# Fitting a helical minibinder to a Desulfobulbus DNA-binding protein

How do you cover a greasy surface whose edges are charged? Our target, a DNA-binding protein from Desulfobulbus, presents leucines and phenylalanines bordered by lysines and exposed backbone. A binder has to bury the hydrocarbon while leaving the polar groups with partners or with water.

Here is the target, possibly one domain of the full protein: MNKKELVDAMADAAGISKADAEKALNGMLMAVSKALAKGDKVTLVGFGTFATVKRPERTAKNPRTGEKITIPAKTIAKFKPGSKLADAVN

And here is our starting minibinder, 89 residues long: SESKFSEEEEEQIEILVDLAESMADVAEEYVAKYKQGKNGAAAKEAAELLLGVAQAIMSLIIEMQGGEPSPREKRVMKRLEEIEREINS

Folding the sequences together gives this model.
């Protein structure tokens, strides 16, 4: 299932146009992004959780020069499949 | 290169790219399970769904930016193409 097929499935399920289904999908994705920016998480029961995790500051070597570089601490957005989805593929 | 976006929009795009990458990671794992024959139909369906959402994320990012994808965004888009090819092979 690609993006087009996903949008088509949404339109069929809701009885709405493909244009409106695409707007809804974009709206959902933007809402998730905004929630994560606030430090919230978004859980879709039966699917998974969108959340942030912290990656601590660390030191690595530049593979070209061998010089030590500092990789700054960063907050990263992640999707974690829920147990229902993960169990289905085991 | 990002002076045309608000700080909020730049943050939103970074979060969206992170999510697309994270969903691609899971989809690749599920493609591997599909190829191993282990619960293959369910693994294929899950990988396809995650691919579809990740592609939707990347389409949204391109719409928001209006310009050429960044090198990171290009790499994600290429990964999604490879995942799609693997699912259908």
């Amino acid at each position: 299932m690609n993006k087009k097929e996903l949008v088509d499935a949404m339109a069929d399920a809701a009885g709405i146009s493909k244009a409106d289904a695409e707007k809804a999908l974009n709206g959902m994705l933007m809402a998730v992004s905004k929630a994560l920016a606030k430090g919230d998480k978004v859980t879709l029961v039966g699917f998974g959780t969108f959340a942030t995790v912290k990656r601590p500051e660390r030191t690595a070597k530049n593979p070209r020069t061998g010089e030590k570089i500092t990789i700054p601490a960063k907050t990263i957005a992640k999707f974690k499949p829920g147990s229902k989805l993960a169990d289905a593929v085991n | 290169s990002e002076s045309k976006f608000s700080e909020e929009e730049e943050e939103q795009i970074e979060i969206l790219v992170d999510l697309a990458e994270s969903m691609a990671d899971v989809a690749e794992e599920y493609v591997a399970k599909y190829k191993q024959g282990k619960n293959g139909a369910a693994a294929k369906e899950a990988a396809e769904l995650l691919l579809g959402v990740a592609q939707a994320i990347m389409s949204l990012i391109i719409e928001m930016q209006g310009g050429e994808p960044s090198p990171r965004e290009k790499r994600v888009m290429k990964r999604l193409e490879e995942i799609e090819r693997e699912i259908n092979s």

The binder's first helix runs along target helices and strands, while its second reaches across to the target's amino terminus. Each trial makes substitutions in the running best, initially this starting design. Every structure and binding effect we discuss is predicted by computer, and none is measured at the bench.

## Trial 1: leucine 19 to lysine, glutamate 48 to lysine, leucine 51 to phenylalanine

This trio comes out far behind in the prediction. Binder Leu19 normally nestles against target Leu36, Phe50, Ala77 and Lys78, whereas positions 48 and 51 lie by target Met1. The variant cannot be placed reliably on the target. Burying a charge at position 19 is a plausible cause, though we cannot separate the substitutions.

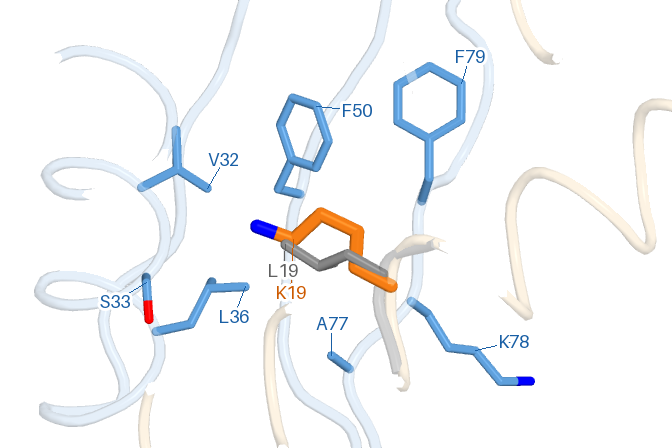
Leucine 19 to lysine, with the old side chain gray, the new one orange, and target residues including Leu36 and Phe50 blue. In every panel, a dashed line is a polar contact in that particular model; the discussion ignores those that don't recur across predictions.

## Trial 2: alanine 46 to tyrosine, glutamate 48 to arginine

The prediction is essentially unchanged. On the second helix, tyrosine reaches farther than alanine, meeting target Pro81 and Leu85 and hydrogen bonding to the Phe47 backbone. Arginine adds a salt bridge to target Glu5. Binder Tyr30 loses target Leu85, however, so we may simply be trading contacts.

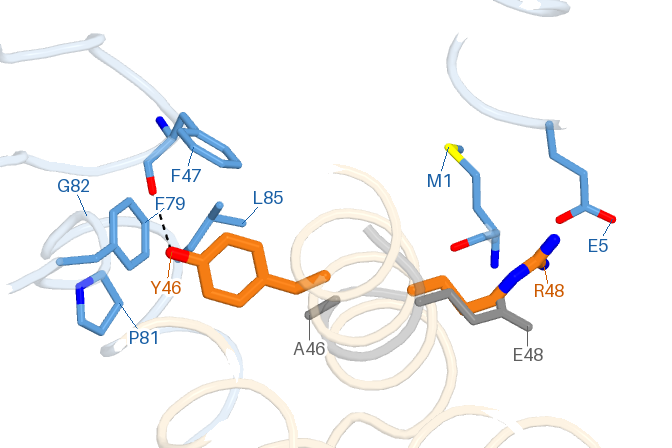
Alanine 46 to tyrosine and glutamate 48 to arginine, with target Met1, Glu5, Phe47 and Leu85.

## Trial 3: aspartate 18 to serine, leucine 49 to phenylalanine

These substitutions are expected to hurt badly. Serine gives up the aspartate's contact with target Ile76 and its hydrogen bond to the Ala77 backbone. Phenylalanine adds target Leu6, but binder Met23 loses target Phe47, perhaps through crowding. Either substitution could be responsible.

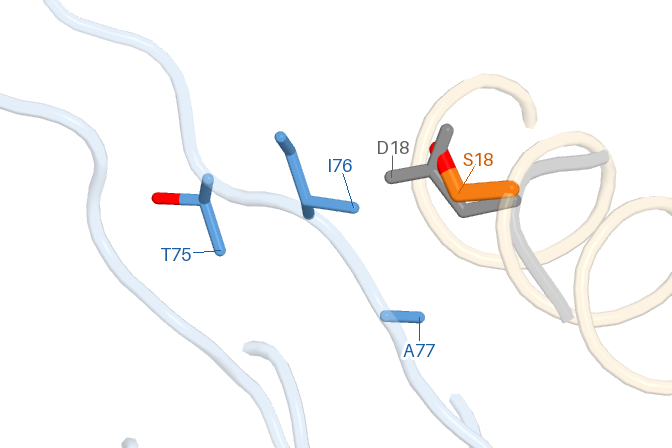
Aspartate 18 to serine, beside target Thr75, Ile76 and Ala77.

## Trial 4: isoleucine 15 to serine, tyrosine 30 to phenylalanine, glutamate 48 to phenylalanine

Here the design falls far behind in the prediction. Both phenylalanines keep their predecessors' contacts. Serine, though, abandons the patch that isoleucine covers, target Ser33, Leu36 and Ala37, and nearby binder Gln12 loses hydrogen bonds. Lost hydrophobic cover on the first helix seems the likeliest explanation.

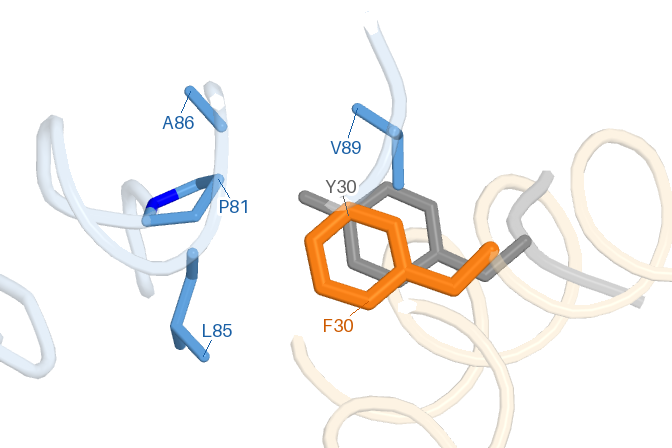
Tyrosine 30 to phenylalanine, near target Pro81, Leu85 and Val89.

## Trial 5: isoleucine 15 to valine, lysine 38 to glutamate, asparagine 39 to glutamate

The prediction puts this variant behind. Valine, one carbon smaller, no longer reaches target Ala37. In the binder's loop, both glutamates lose touch with target Val89, and position 39 forfeits its hydrogen bond to the target's Asn90 backbone. Several small losses may be adding up.

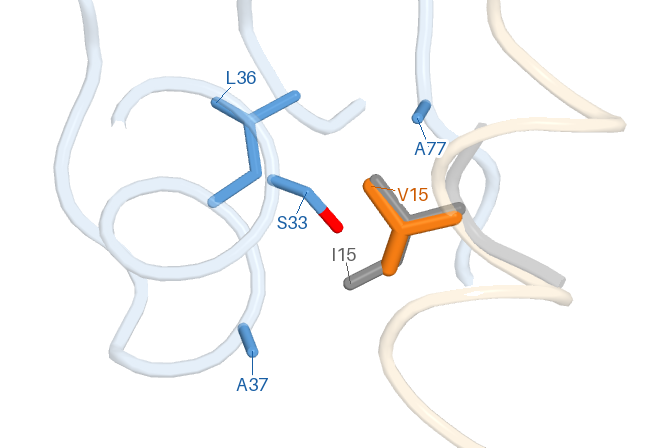
Isoleucine 15 to valine, facing target Ser33, Leu36 and Ala37.

## Trial 6: aspartate 18 to alanine, isoleucine 57 to phenylalanine

This pair comes out about level in the prediction. Alanine cannot make the aspartate's hydrogen bond to target Ala77, while phenylalanine keeps target Leu29 and adds Phe50. Either the extra aromatic contact compensates, or that hydrogen bond matters little. The starting design remains the running best.

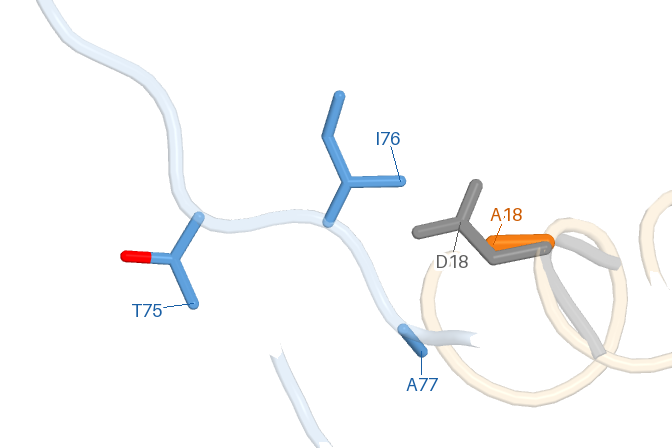
Aspartate 18 to alanine, alongside target Ile76 and Ala77.

## Trial 7: aspartate 18 to methionine, leucine 19 to tyrosine

Together, these are expected to hurt a great deal. The original residues lie against the target strand around Ala77, with the leucine also touching target Leu36 and Phe50. No dependable arrangement emerges for the variant. Tyrosine may be too bulky for that space, but we have no new contacts to check.

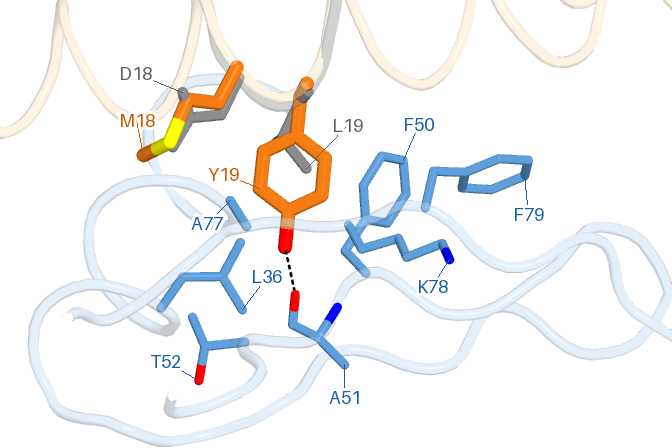
Leucine 19 to tyrosine and aspartate 18 to methionine, with target Leu36, Phe50 and Ala77.

## Trial 8: isoleucine 15 to threonine, serine 59 to threonine, leucine 60 to tyrosine

This design lands behind in the prediction. Binder Thr59 still touches target Lys3, and Tyr60 adds target Met30. But Thr15, like valine, misses target Ala37, and binder Glu63 now approaches target Glu22. Thinner packing and repulsion between those acids could both contribute.

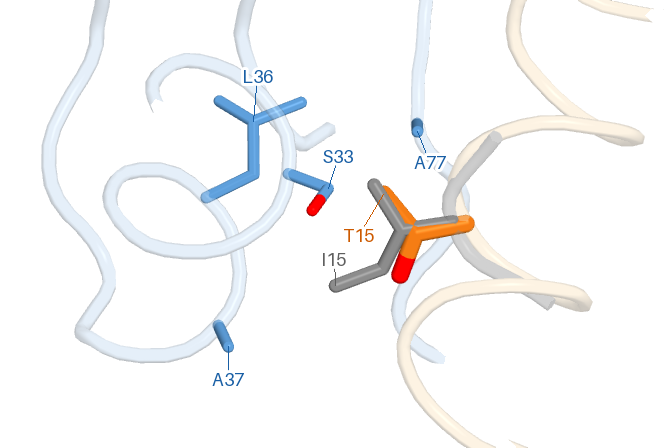
Isoleucine 15 to threonine, near target Ser33, Leu36 and Ala37.

## Trial 9: glutamate 11 to tyrosine, leucine 50 to glutamate, leucine 60 to isoleucine

The combination is expected to hurt. Tyrosine settles against target Ala37, and isoleucine adds target Met30. At position 50, glutamate keeps only Phe79 of the leucine's two target partners, losing Phe47. A carboxylate sheds water reluctantly, so it probably suits this aromatic patch poorly.

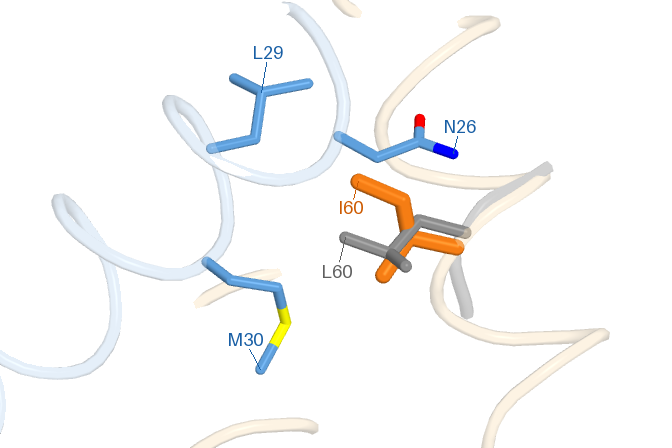
Leucine 60 to isoleucine, with target Asn26, Leu29 and Met30.

## Trial 10: leucine 16 to tyrosine, alanine 42 to valine, alanine 46 to isoleucine

In the prediction, this variant ends up far behind. Tyrosine adds hydrogen bonds to the target backbone at Leu29 and Met30, while valine and isoleucine make firmer contact with target Ala88 and Leu85, respectively. Binder Gln12 loses its bonds to target Ser33, but the contacts do not readily explain so large a drop.

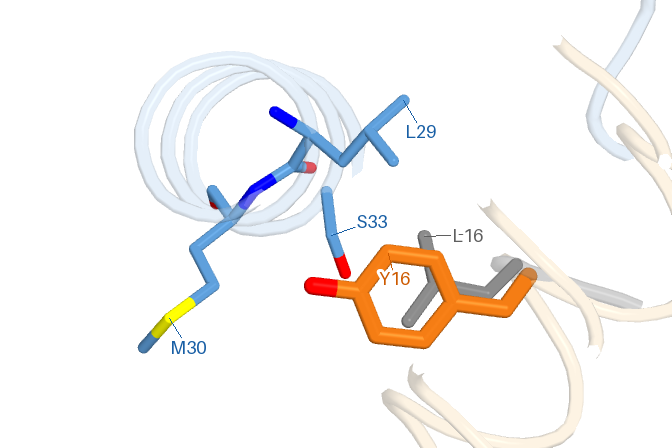
Leucine 16 to tyrosine, beside target Leu29, Met30 and Ser33.

## Trial 11: glutamate 11 to arginine, glycine 52 to alanine

This pair comes out ahead in the prediction. Where glutamate only grazes target Ala37, arginine rests against it and hydrogen bonds to its backbone. Alanine turns the glycine's glancing contacts into packing with target Met1, Asn2 and Leu6. Its methyl group plausibly fills a gap and steadies the helix, although either substitution could supply the gain. Binder Gln12 loses some contacts, which suggests those are dispensable. We carry both substitutions into the running best.

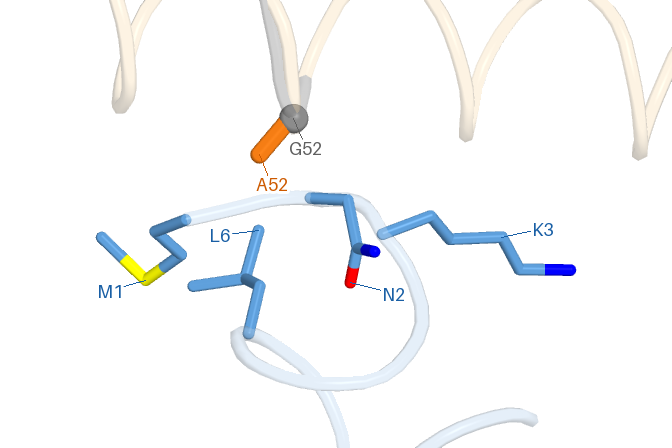
Glycine 52 to alanine, among target Met1, Asn2, Lys3 and Leu6.

## Trial 12: glutamate 48 to glycine, serine 59 to aspartate, glutamate 68 to arginine

These substitutions are expected to help. Aspartate replaces the serine's hydrogen bond to target Lys3 with a salt bridge. Glycine largely lets go of target Met1, and loop position 68 has no lasting contact before or after. Elsewhere, binder Glu84 gains a hydrogen bond to target Asn2. The charge pair is an appealing explanation, though it is not tested alone. All three substitutions join the running best.

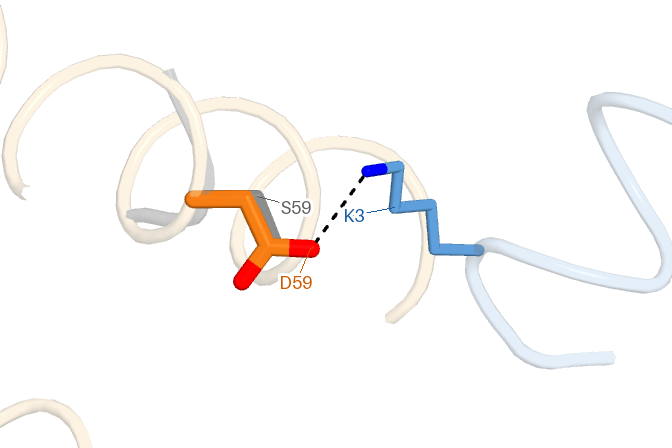
Serine 59 to aspartate, next to target Lys3.

## Trial 13: proline 69 to leucine, glutamate 81 to lysine

The prediction hardly moves. Position 69 sits in a loop and position 81 in the third helix, and neither engages the target steadily with its old or new side chain. That presumably explains the indifference, and we keep neither substitution.

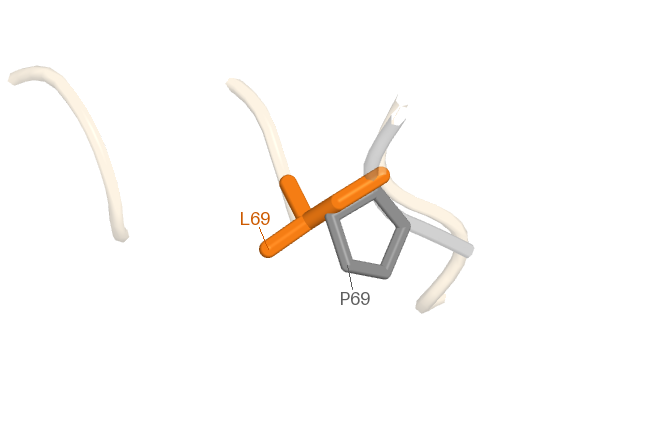
Proline 69 to leucine, with no target residue near enough to draw.

## Trial 14: glutamine 12 to lysine, valine 26 to threonine, proline 69 to leucine

We get a predicted near tie with the running best. Lysine loses target Lys34 but preserves the hydrogen bond to target Ser33, which uses the binder's backbone. Threonine, shaped much like valine, still meets target Pro81. A few contacts disappear elsewhere at little apparent cost, and the running best stands.

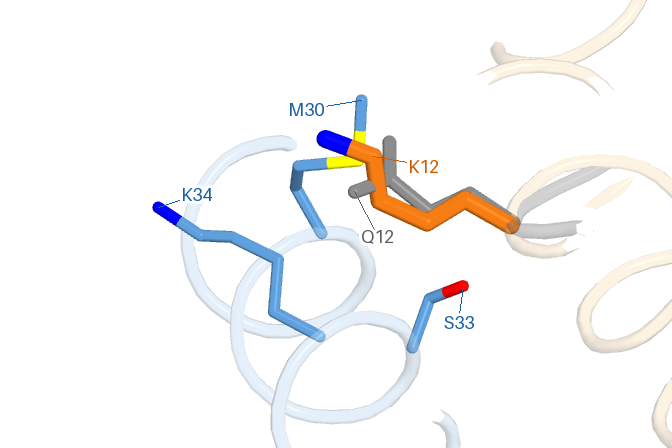
Glutamine 12 to lysine, near target Met30, Ser33 and Lys34.

## Trial 15: serine 22 to proline, valine 26 to isoleucine, leucine 49 to glycine

This set is expected to hurt severely. Proline loses the serine's contact with target Lys78 and its hydrogen bond to the Phe79 backbone. Isoleucine gains target Phe79, while glycine scarcely reaches target Met1. Proline may also distort the first helix, since binder Ile15 and Asp18 both lose contacts.

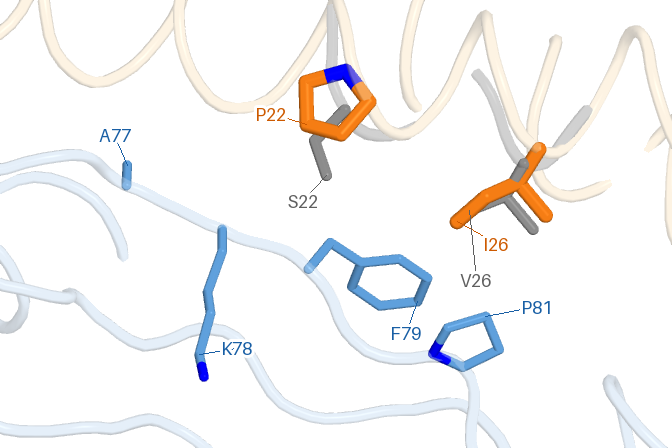
Valine 26 to isoleucine and serine 22 to proline, with target Lys78, Phe79 and Pro81.

## Trial 16: isoleucine 15 to methionine, alanine 52 to phenylalanine, glutamate 84 to aspartate

The prediction leaves this design far behind. Methionine loses target Ser33, and the shorter acid at position 84 no longer bonds to target Asn2. Phenylalanine trades target Met1 and Asn2 for Lys3 and Leu25, suggesting that its ring cannot fit where the methyl group does.

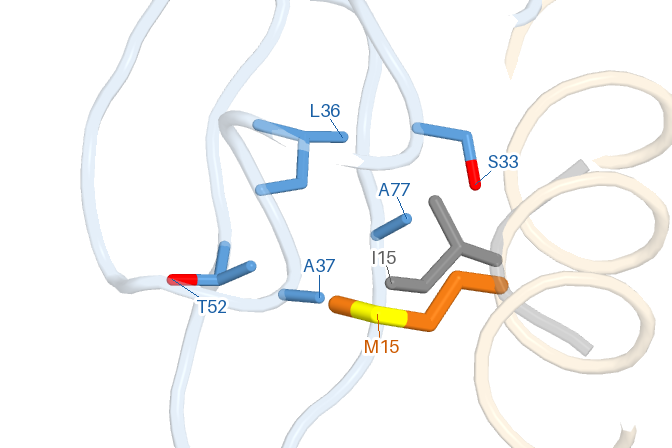
Isoleucine 15 to methionine, facing target Ser33, Leu36, Ala37 and Ala77.

## Trial 17: aspartate 18 to tryptophan, alanine 42 to leucine, alanine 56 to asparagine

These larger side chains are expected to hurt greatly. Tryptophan reaches target Lys74 but lacks the hydrogen bond to Ala77, and leucine leans on target Ala88. Asparagine bonds to target Asn26, yet puts a polar amide against target Leu25 and Leu29. Crowding or polar burial may outweigh the added contacts.

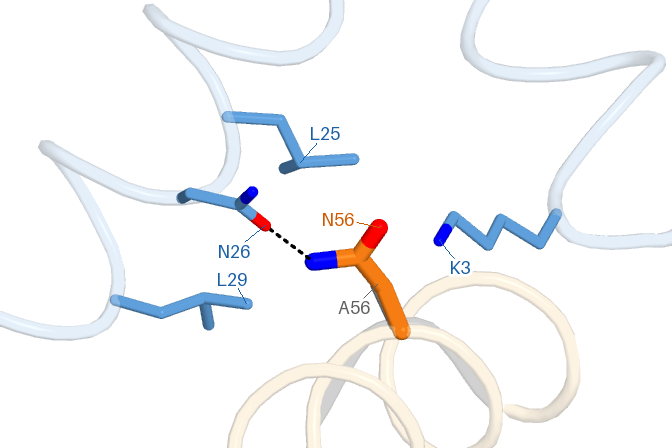
Alanine 56 to asparagine, among target Lys3, Leu25, Asn26 and Leu29.

## Trial 18: alanine 43 to aspartate, alanine 52 to leucine, glutamate 63 to valine

Here the variant comes out behind in the prediction. Leucine finds no partners beyond the alanine's, and valine drops a faint contact with target Asn26. Aspartate loses target Val89, while binder Lys33 and Asn39 lose their hydrogen bonds to target Asn90. A charge beside the target's valine may loosen this whole end.

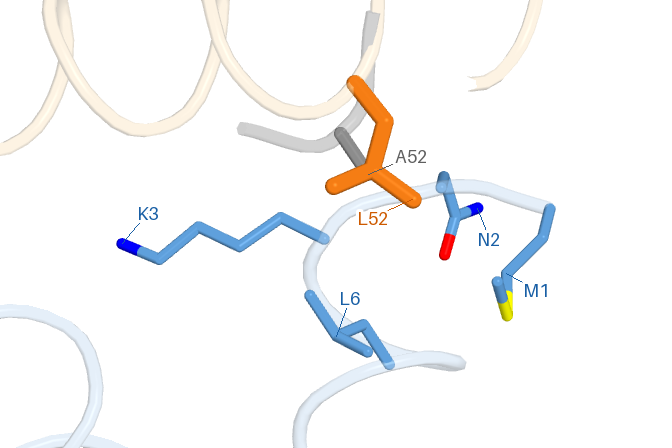
Alanine 52 to leucine, beside target Met1, Asn2 and Leu6.

## Trial 19: isoleucine 15 to valine, leucine 19 to glutamate

This pair falls far behind in the prediction. Valine loses target Ala37 and Ala77. Glutamate retains the leucine's neighbours and even hydrogen bonds to the target's Phe79 backbone, but that probably cannot repay the cost of burying a charge against target Leu36 and Phe50.

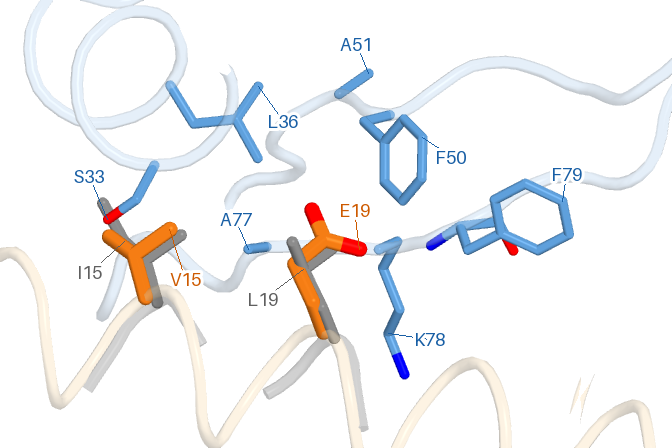
Leucine 19 to glutamate and isoleucine 15 to valine, with target Leu36, Phe50, Ala77 and Phe79.

## The resulting design

The best design overall comes from trial 12 and is ahead of the start in the prediction. It carries glutamate 11 to arginine, glutamate 48 to glycine, glycine 52 to alanine, serine 59 to aspartate and glutamate 68 to arginine. Its interface is modelled with confidence, although binder Arg11 now bonds to the backbone of target Thr75, so its exact partner is uncertain.

Here is its sequence: SESKFSEEEERQIEILVDLAESMADVAEEYVAKYKQGKNGAAAKEAAGLLLAVAQAIMDLIIEMQGGRPSPREKRVMKRLEEIEREINS

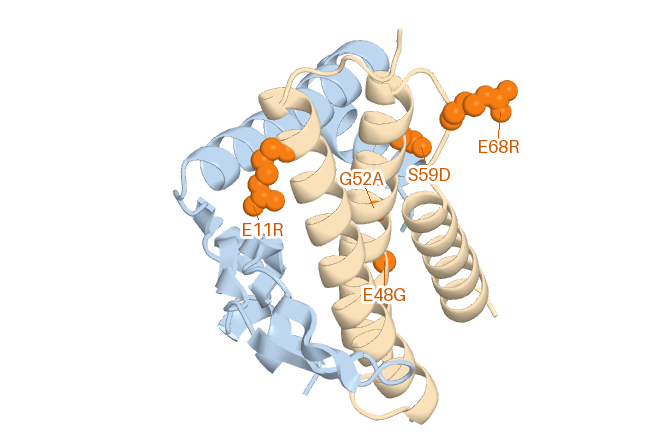
The whole final complex, with the target pale blue, the binder pale orange, and side chains that differ from the start as orange spheres.

## What this target wants from a binder

Because the substitutions come in groups, our lessons are inferences. The predictions favor a nonpolar centre: binder Ile15 and Leu19 against target Leu36 and Ala77, and binder Met23 and Leu50 against target Phe47 and Phe79. They favor small side chains where the second helix lies close, with alanine at positions 43, 52 and 56.

Around that centre, they favor matched polar groups: binder Arg11 and Ser22 bonding to target backbone, and binder Glu14 and Asp59 pairing with target Lys74 and Lys3, respectively. Binder positions 12 and 48 appear more forgiving.

They argue against charges at binder positions 19, 43 and 50, a smaller side chain at 15, bulk at 52, and proline within the first helix. What they favor is a closely fitted hydrophobic surface, with charges kept at its rim.